# Side-chain swaps in a minibinder against a Kwoniella protein

The target is a metallo-beta-lactamase domain-containing protein from Kwoniella.

Target sequence: MSITVEFHEVVSLPHQQDIFQTTVEVDWFKPFANAFGAVHKRGHPGHHQSPFSYQYIVERPHGGGMMLIDPSLSPVRLGLDQVPDLKIWVVTRGD

Starting binder: SFSYEPGGYREINSPEPRRLLRMIEALRDKMRREGDKVSEEDRRELARLKREFKRALRRNLRQ

Predicted starting complex, target first:
């Protein structure tokens, strides 16, 4: 049981050129930070901060505003397990 | 730092972060289409928009 998540990284460095974007299946019971951390480490060389320390942003499904989510929670815990495709913006600090 | 609402959410009440994110998305889509032809001006603009986005988020999170 999983959802499709499209992670979009935002890195705020003055010379920022890399844009990490990946789509993965996230288990209903897996914390979003764990899911992002696994793919982020594969996509970027070097040291990263804990994926739990980043800010995770979603848009409301029906055209509402933006919300931060607690990335220590899973799709089921956040009530996102039934969303067919979920876009999450992850604000990182860069390497 | 900040705290989440019960249920693990925190609303972003300002329209500025959403507007900036849309601009970032549009520019990223343009740059993906251009590939090797991406200009330095576009790269600098993307970096600028990302800085503004992070700043706008900080204003919303230091409440």
């Amino acid at each position: 049981m999983s959802i499709t998540v499209e992670f979009h990284e935002v890195v705020s460095l003055p010379h920022q050129q890399d844009i990490f974007q990946t789509t993965v299946e996230v288990d209903w019971f897996k914390p979003f930070a764990n899911a992002f951390g696994a793919v982020h480490k594969r996509g970027h060389p070097g040291h990263h901060q804990s994926p739990f320390s980043y800010q995770y942003i979603v848009e409301r499904p029906h055209g509402g505003g933006m919300m931060l989510i607690d990335p220590s929670l899973s799709p089921v815990r956040l009530g996102l397990d039934q969303v067919p495709d979920l876009k999450i913006w992850v604000v990182t600090r860069g390497d | 730092s900040f705290s989440y609402e019960p249920g693990g959410y925190r609303e972003i009440n300002s329209p500025e972060p959403r507007r900036l994110l849309r601009m970032i998305e549009a520019l990223r889509d343009k740059m993906r289409r251009e590939g090797d032809k991406v200009s330095e001006e576009d790269r600098r603009e993307l970096a600028r928009l990302k800085r503004e986005f992070k700043r706008a988020l900080r204003r919303n999170l230091r409440q």

All structures here are computed, as is every verdict on whether a change strengthens, weakens or maintains binding; nothing was measured.

## The binder's strand and its neighbours

What does R10M do in the binder's strand? The modelled interface holds steady. Arg10 hydrogen-bonds to target Leu68 backbone to backbone, a link that methionine can make too. Met10 adds packing against Leu68 without a clear benefit, so the starting sequence remains the working design.

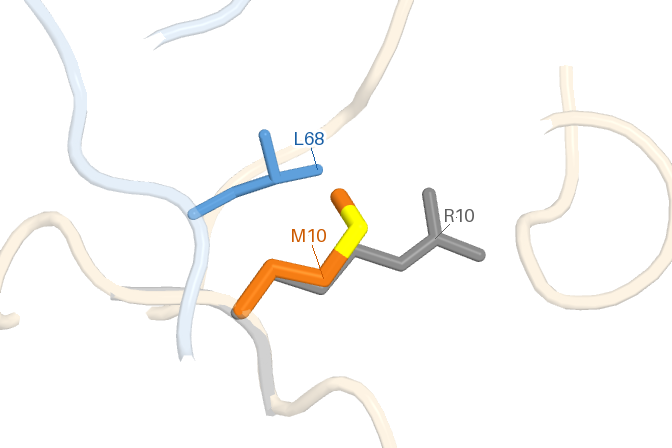
R10M beside target Leu68, with the old side chain gray, the new one orange and target residues blue. Dashes in these pictures mark polar contacts in a single prediction; the text goes by what most predictions agree on, which may be fewer bonds.

How does Y9E/L57N fare? This variant is a poorer predicted binder. Tyr9 lay against target Met67, Ile69 and Leu78 and hydrogen-bonded to the Leu78 backbone; Glu9 keeps only Met67 and forms a salt bridge with Arg60. In the second helix, Asn57 trades leucine's packing on target Ile57 for a hydrogen bond to Gln55. The polar links may not repay the lost hydrophobic contact, though either swap could be responsible.

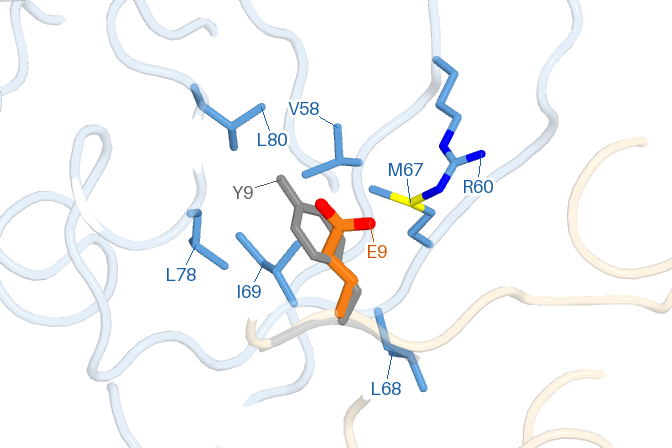
Y9E among target Arg60, Met67, Ile69 and Leu78.

What follows from Y9G/K50Y? The modelled interface deteriorates. Gly9 has no side chain and only grazes the patch that tyrosine covered. Tyr50 extends lysine's contact with target Val10 to Val11 and Val91, and hydrogen-bonds to the Thr92 backbone. The binder also shifts and its Phe53 leaves Val10, which makes the cause hard to assign.

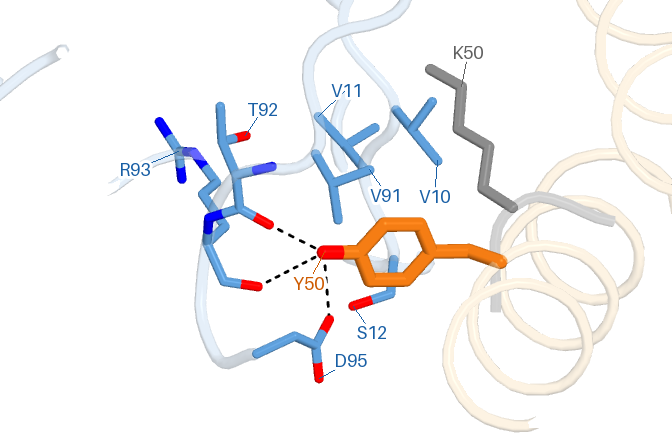
K50Y near target Val10, Val11, Val91 and Thr92.

Does R10V/R18V make a difference? Predicted binding is much the same. The binder's Val10 keeps the backbone bond to target Leu68. In the first helix, Val18 still rests on target Met66 but lacks arginine's hydrogen bond to the Gly64 backbone. Neither arginine side chain appears essential.

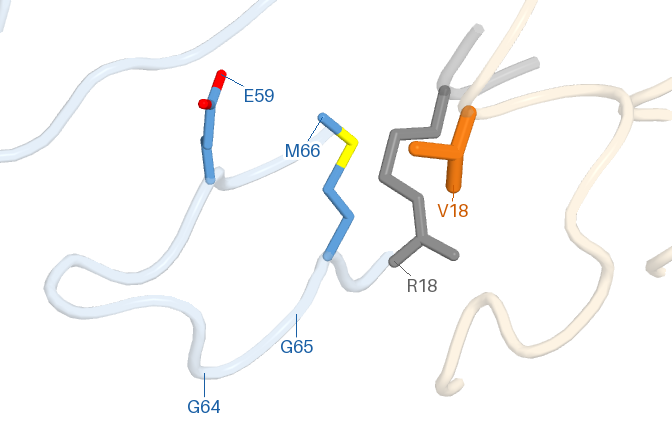
R18V near target Gly64 and Met66.

And Y9F/L21W? The result is a poorer predicted binder. Phe9 loses the hydroxyl's hydrogen bond, but keeps tyrosine's packing and reaches target Leu80. Leu21 touched both Met66 and Trp89 of the target, whereas Trp21 touches only Trp89, and the salt bridge from binder Glu25 to target Lys87 disappears. Tryptophan may be too bulky here, although it is not tested alone.

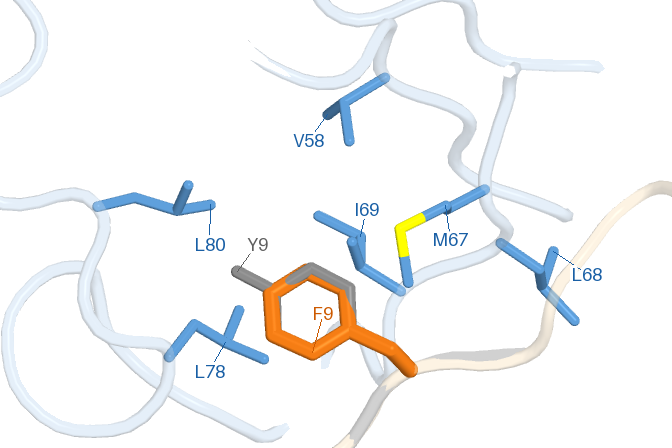
Y9F among target Met67, Ile69, Leu78 and Leu80.

## The first helix and the N-terminal loop

What happens with E25A alone? The modelled interface is essentially unchanged. Alanine gives up the salt bridge to target Lys87 while staying against Trp89. That charge pair seems dispensable, perhaps because water competes for both partners.

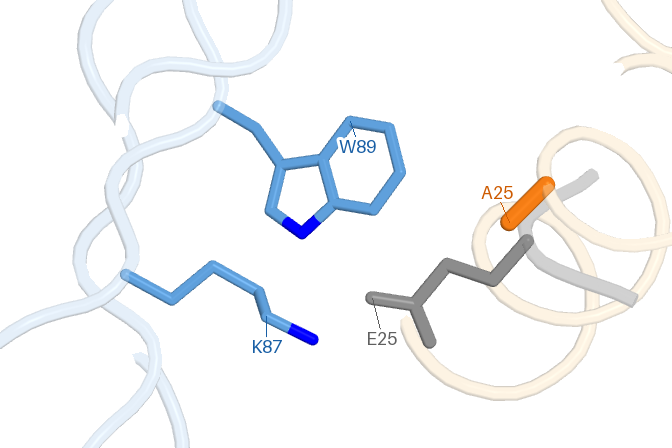
E25A beside target Lys87 and Trp89.

Where does Y4F/R28K leave the design? Predicted binding stays about level. Tyr4, in the N-terminal loop, had no lasting contact, while Phe4 settles on target Leu68, Ile69 and Asp70. Lys28 abandons arginine's contacts with target His8 and Ile19 for a salt bridge to Asp18 and a hydrogen bond to the Glu9 backbone. The new contacts bring no net advantage.

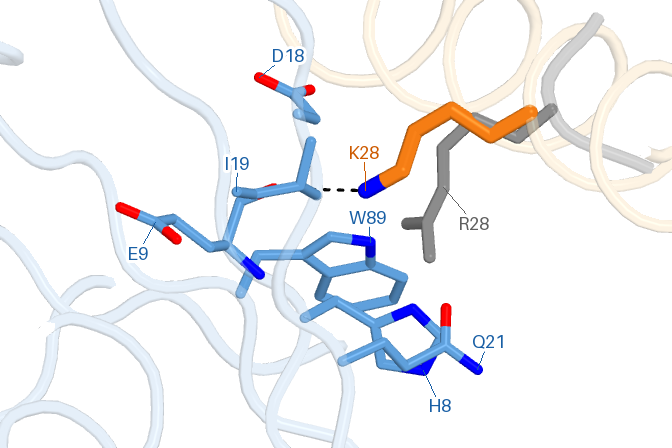
R28K near target His8, Glu9, Asp18 and Ile19.

How does the design respond to Y9K/L21Q? Its modelled interface deteriorates. Lys9 keeps target Met67 and the bond to the Leu78 backbone, but loses the packing on Ile69 and Leu78. Gln21 brings a polar amide against target Met66 and Trp89 and hydrogen-bonds to Glu59. The binder shifts, with its Glu25 ending up near that same Glu59, so repulsion between the two acids may contribute.

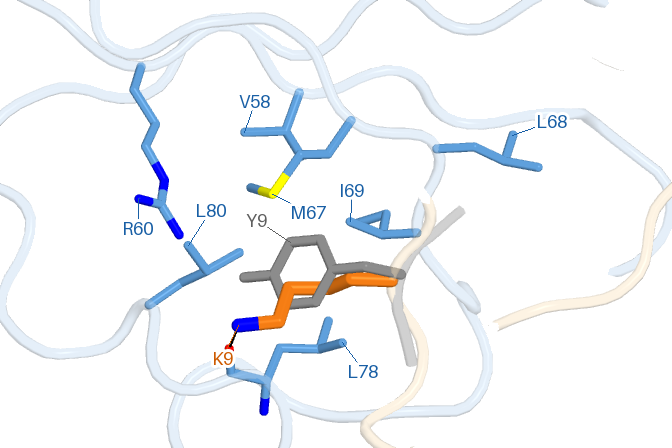
Y9K among target Met67, Ile69 and Leu78.

What about Y4R/R18M? This variant is a comparable predicted binder. Arg4 finds target Val76 and Gly79, where tyrosine had no stable partner. Met18 loses the bond to the target's Gly64 backbone but spreads across Glu59, Met66 and Trp89. Both positions seem tolerant, and the starting sequence is still the working design.

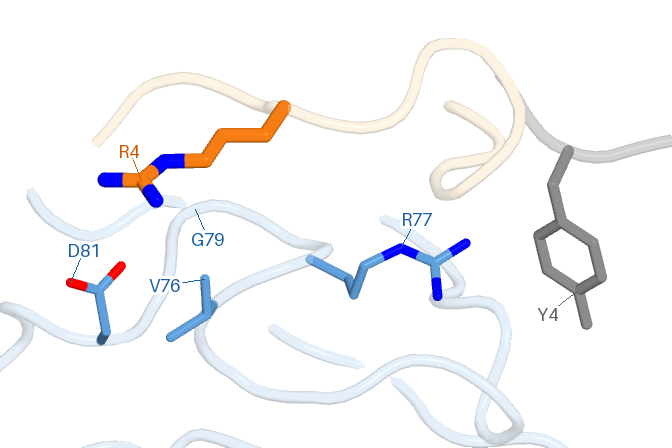
Y4R near target Val76 and Gly79, with the old binder laid onto the new pose.

## The second helix

What comes of K50I/K54L? The modelled interface improves, and this variant becomes the working design. Lys50 and Lys54 lay against target Val10 and Ser12, respectively. Now Ile50 packs against target Gln17 and Asp18, Leu54 reaches Val91, and binder Ala47 also meets Gln17. Branched hydrophobic side chains are probably easier to bury against these strands than flexible, charged lysines, though the two swaps share the credit.

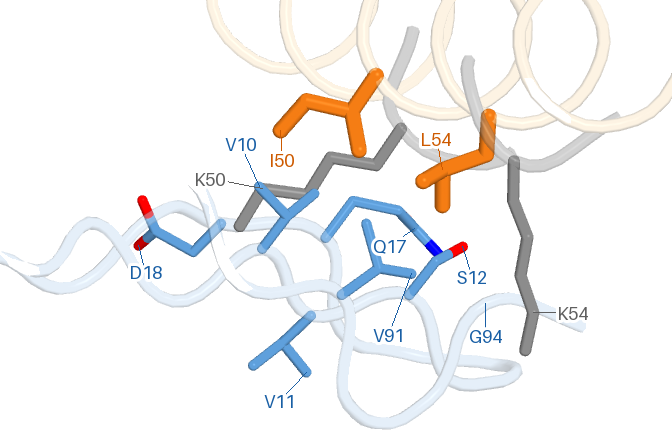
K50I/K54L among target Val10, Ser12, Gln17, Asp18 and Val91.

## The strand and the loop before it

What does Y9S do on this background? The modelled interface neither improves nor deteriorates appreciably. Ser9 still touches target Met67 and Ile69 but loses Leu78. The binder's loop rearranges: Tyr4 leaves target Leu68 and Ile69, while Glu5 gains a salt bridge and a backbone bond with Arg77, which may compensate. The ring is therefore not indispensable here, and the earlier losses cannot simply be blamed on position 9.

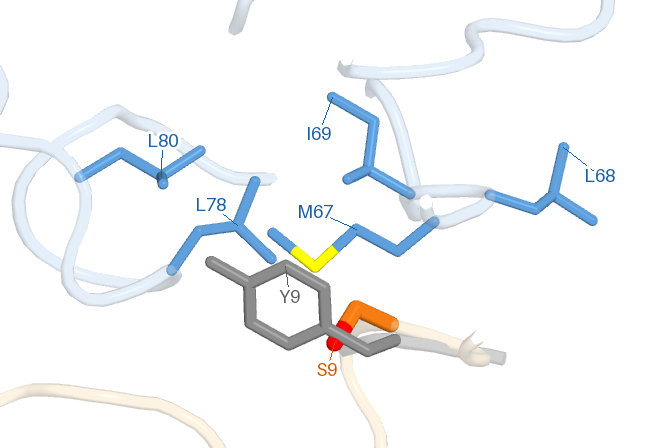
Y9S near target Met67, Ile69 and Leu78.

Does F2K/E11K move the prediction? Hardly at all. Lys2 gives up phenylalanine's packing on target Gln55 and Leu68. Lys11 loses glutamate's salt bridge to target Arg60 and merely brushes Met66 and Met67. Neither lost interaction looks critical, and the working design keeps Phe2 and Glu11.

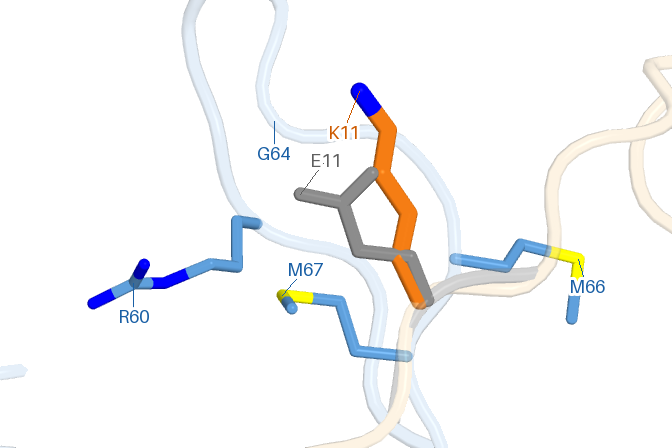
E11K near target Arg60, Met66 and Met67.

How does G8P/A47I turn out? It gives a poorer predicted binder. Gly8 made a backbone hydrogen bond with target Asp70, whereas Pro8 only rests against it, and binder Tyr4 loses its packing on Leu68 and Ile69. Ile47 touches target Gln17 just as alanine did. Proline has no amide hydrogen and restricts the backbone, making it the likelier cause, although the swaps come together.

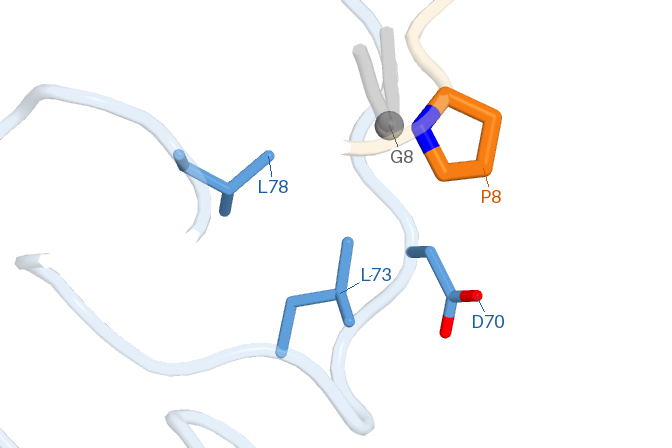
G8P near target Asp70, Leu73 and Leu78.

## The two helices against the target's strands

What is the effect of E25H? The modelled interface deteriorates. His25 replaces the salt bridge to target Lys87 with packing and a hydrogen bond to Glu59, and binder Leu21 moves from Met66 to Glu59. Since alanine was tolerated in the starting design, the missing salt bridge is an unlikely explanation by itself. More plausibly, the ring disturbs the packing next door.

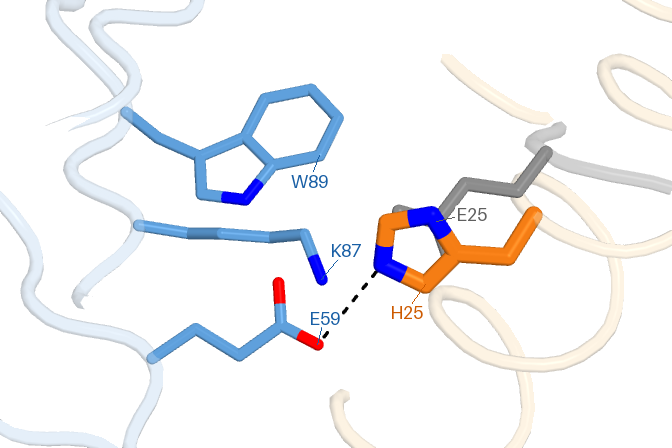
E25H near target Glu59, Lys87 and Trp89.

And if the swaps are E11K/R28D? The variant is a better predicted binder and takes over as the working design. Lys11 exchanges the salt bridge to target Arg60 for packing on Met67. Asp28 stays against target Ile19, though without the hydrogen bond that Arg28 made to its backbone in the previous working design. Binder Ile24 now joins it on Ile19, Glu25 regains target Trp89, and Tyr9 touches Arg60.

The shorter side chain at position 28 may let the helix sit more snugly. E11K brought no gain when paired with F2K, which points toward Asp28 without isolating it.

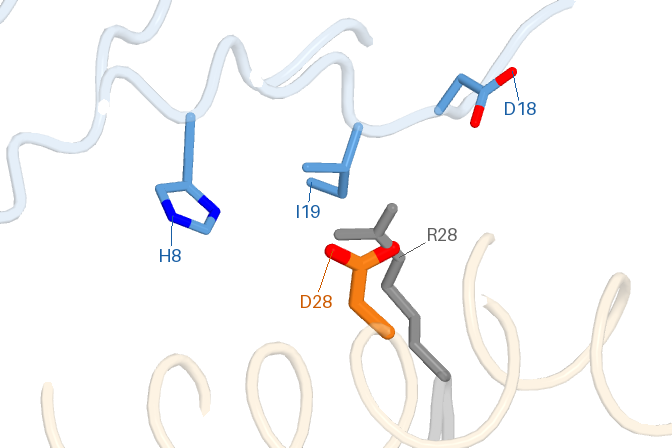
R28D near target His8, Asp18 and Ile19.

What does L21M/L46A bring? The modelled interface deteriorates. Met21 touches target Met66 and Trp89 as leucine did, and position 46 has no lasting target contact before or after, so the direct contacts do not explain the result. Elsewhere, binder Ile24 and Asp28 lose target Ile19, and Lys11 loses Met67. Either swap might alter how the helices sit together.

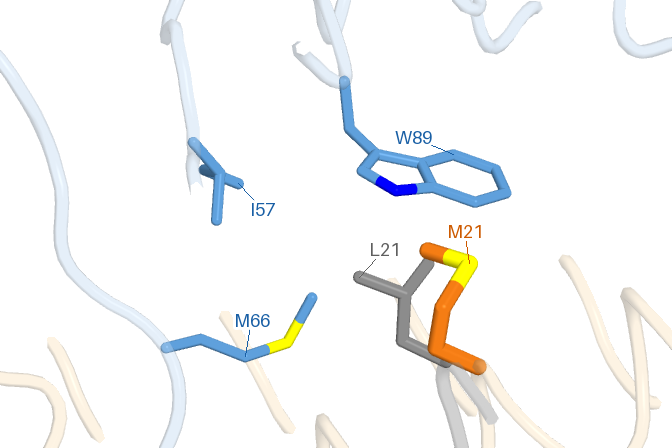
L21M among target Ile57, Met66 and Trp89.

How does N60W fare, near the end of the second helix? The modelled interface improves, and the swap is kept. Asn60 had no consistent partner, but Trp60 packs against target Leu68 as binder Arg10 and Leu61 withdraw from it. Binder Tyr4 also gains target Pro71, Leu21 gains Ile57, and Phe53 gains Val91. This single swap earns the credit, probably because its broad ring covers a hydrophobic side chain that asparagine did not engage.

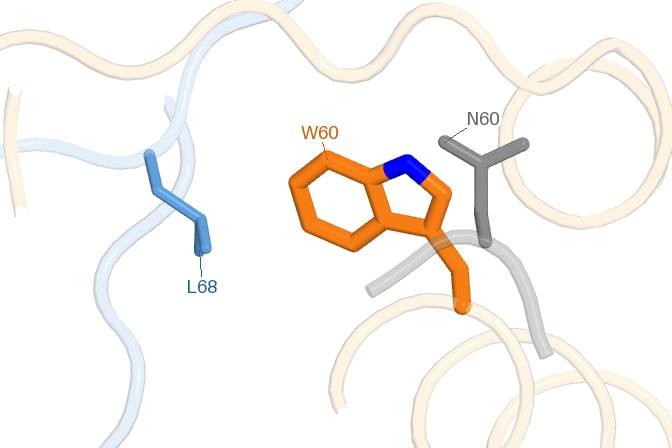
N60W beside target Leu68.

## What the target wants from a binder

The best design carries E11K/R28D/K50I/K54L/N60W. It is a far better predicted binder than the start, and its interface is modelled with confidence.

Its sequence: SFSYEPGGYRKINSPEPRRLLRMIEALDDKMRREGDKVSEEDRRELARLIREFLRALRRWLRQ

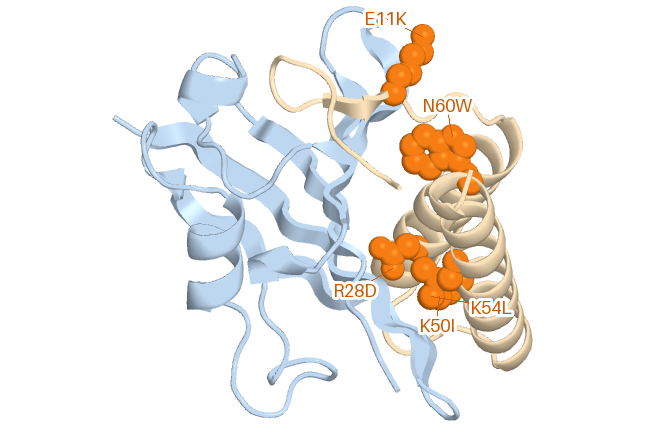
The whole final complex, with the target pale blue, the binder pale orange and the side chains that differ from the start as orange spheres.

The predictions favor backbone pairing from binder positions 8, 10 and 12 to target Asp70, Leu68 and Met66. Glycine suits position 8, while position 10 accepts arginine, methionine or valine. Tyr9 covers target Met67, Ile69 and Leu78, although serine can stand in for it.

Around that pairing, the models favor hydrophobic packing. Binder Ile12 and Leu21 cover target Ile57 and Met66, with Leu21 and Ile24 against Trp89. In the second helix, Phe53 and Leu57 meet target Val91, and Ile50 and Leu54 together do better than lysines along the strands from Val10 to Ile19. A large aromatic at position 60, over target Leu68, is the one gain traced to a single swap. The short Asp28 beside target Ile19 is favored in combination with Lys11, while the salt bridges to target Arg60 and Lys87 appear optional.

The predictions argue against histidine at position 25. Less firmly, because these swaps came in pairs, they discourage proline at 8, asparagine at 57 and replacing Leu21 with tryptophan, glutamine or methionine.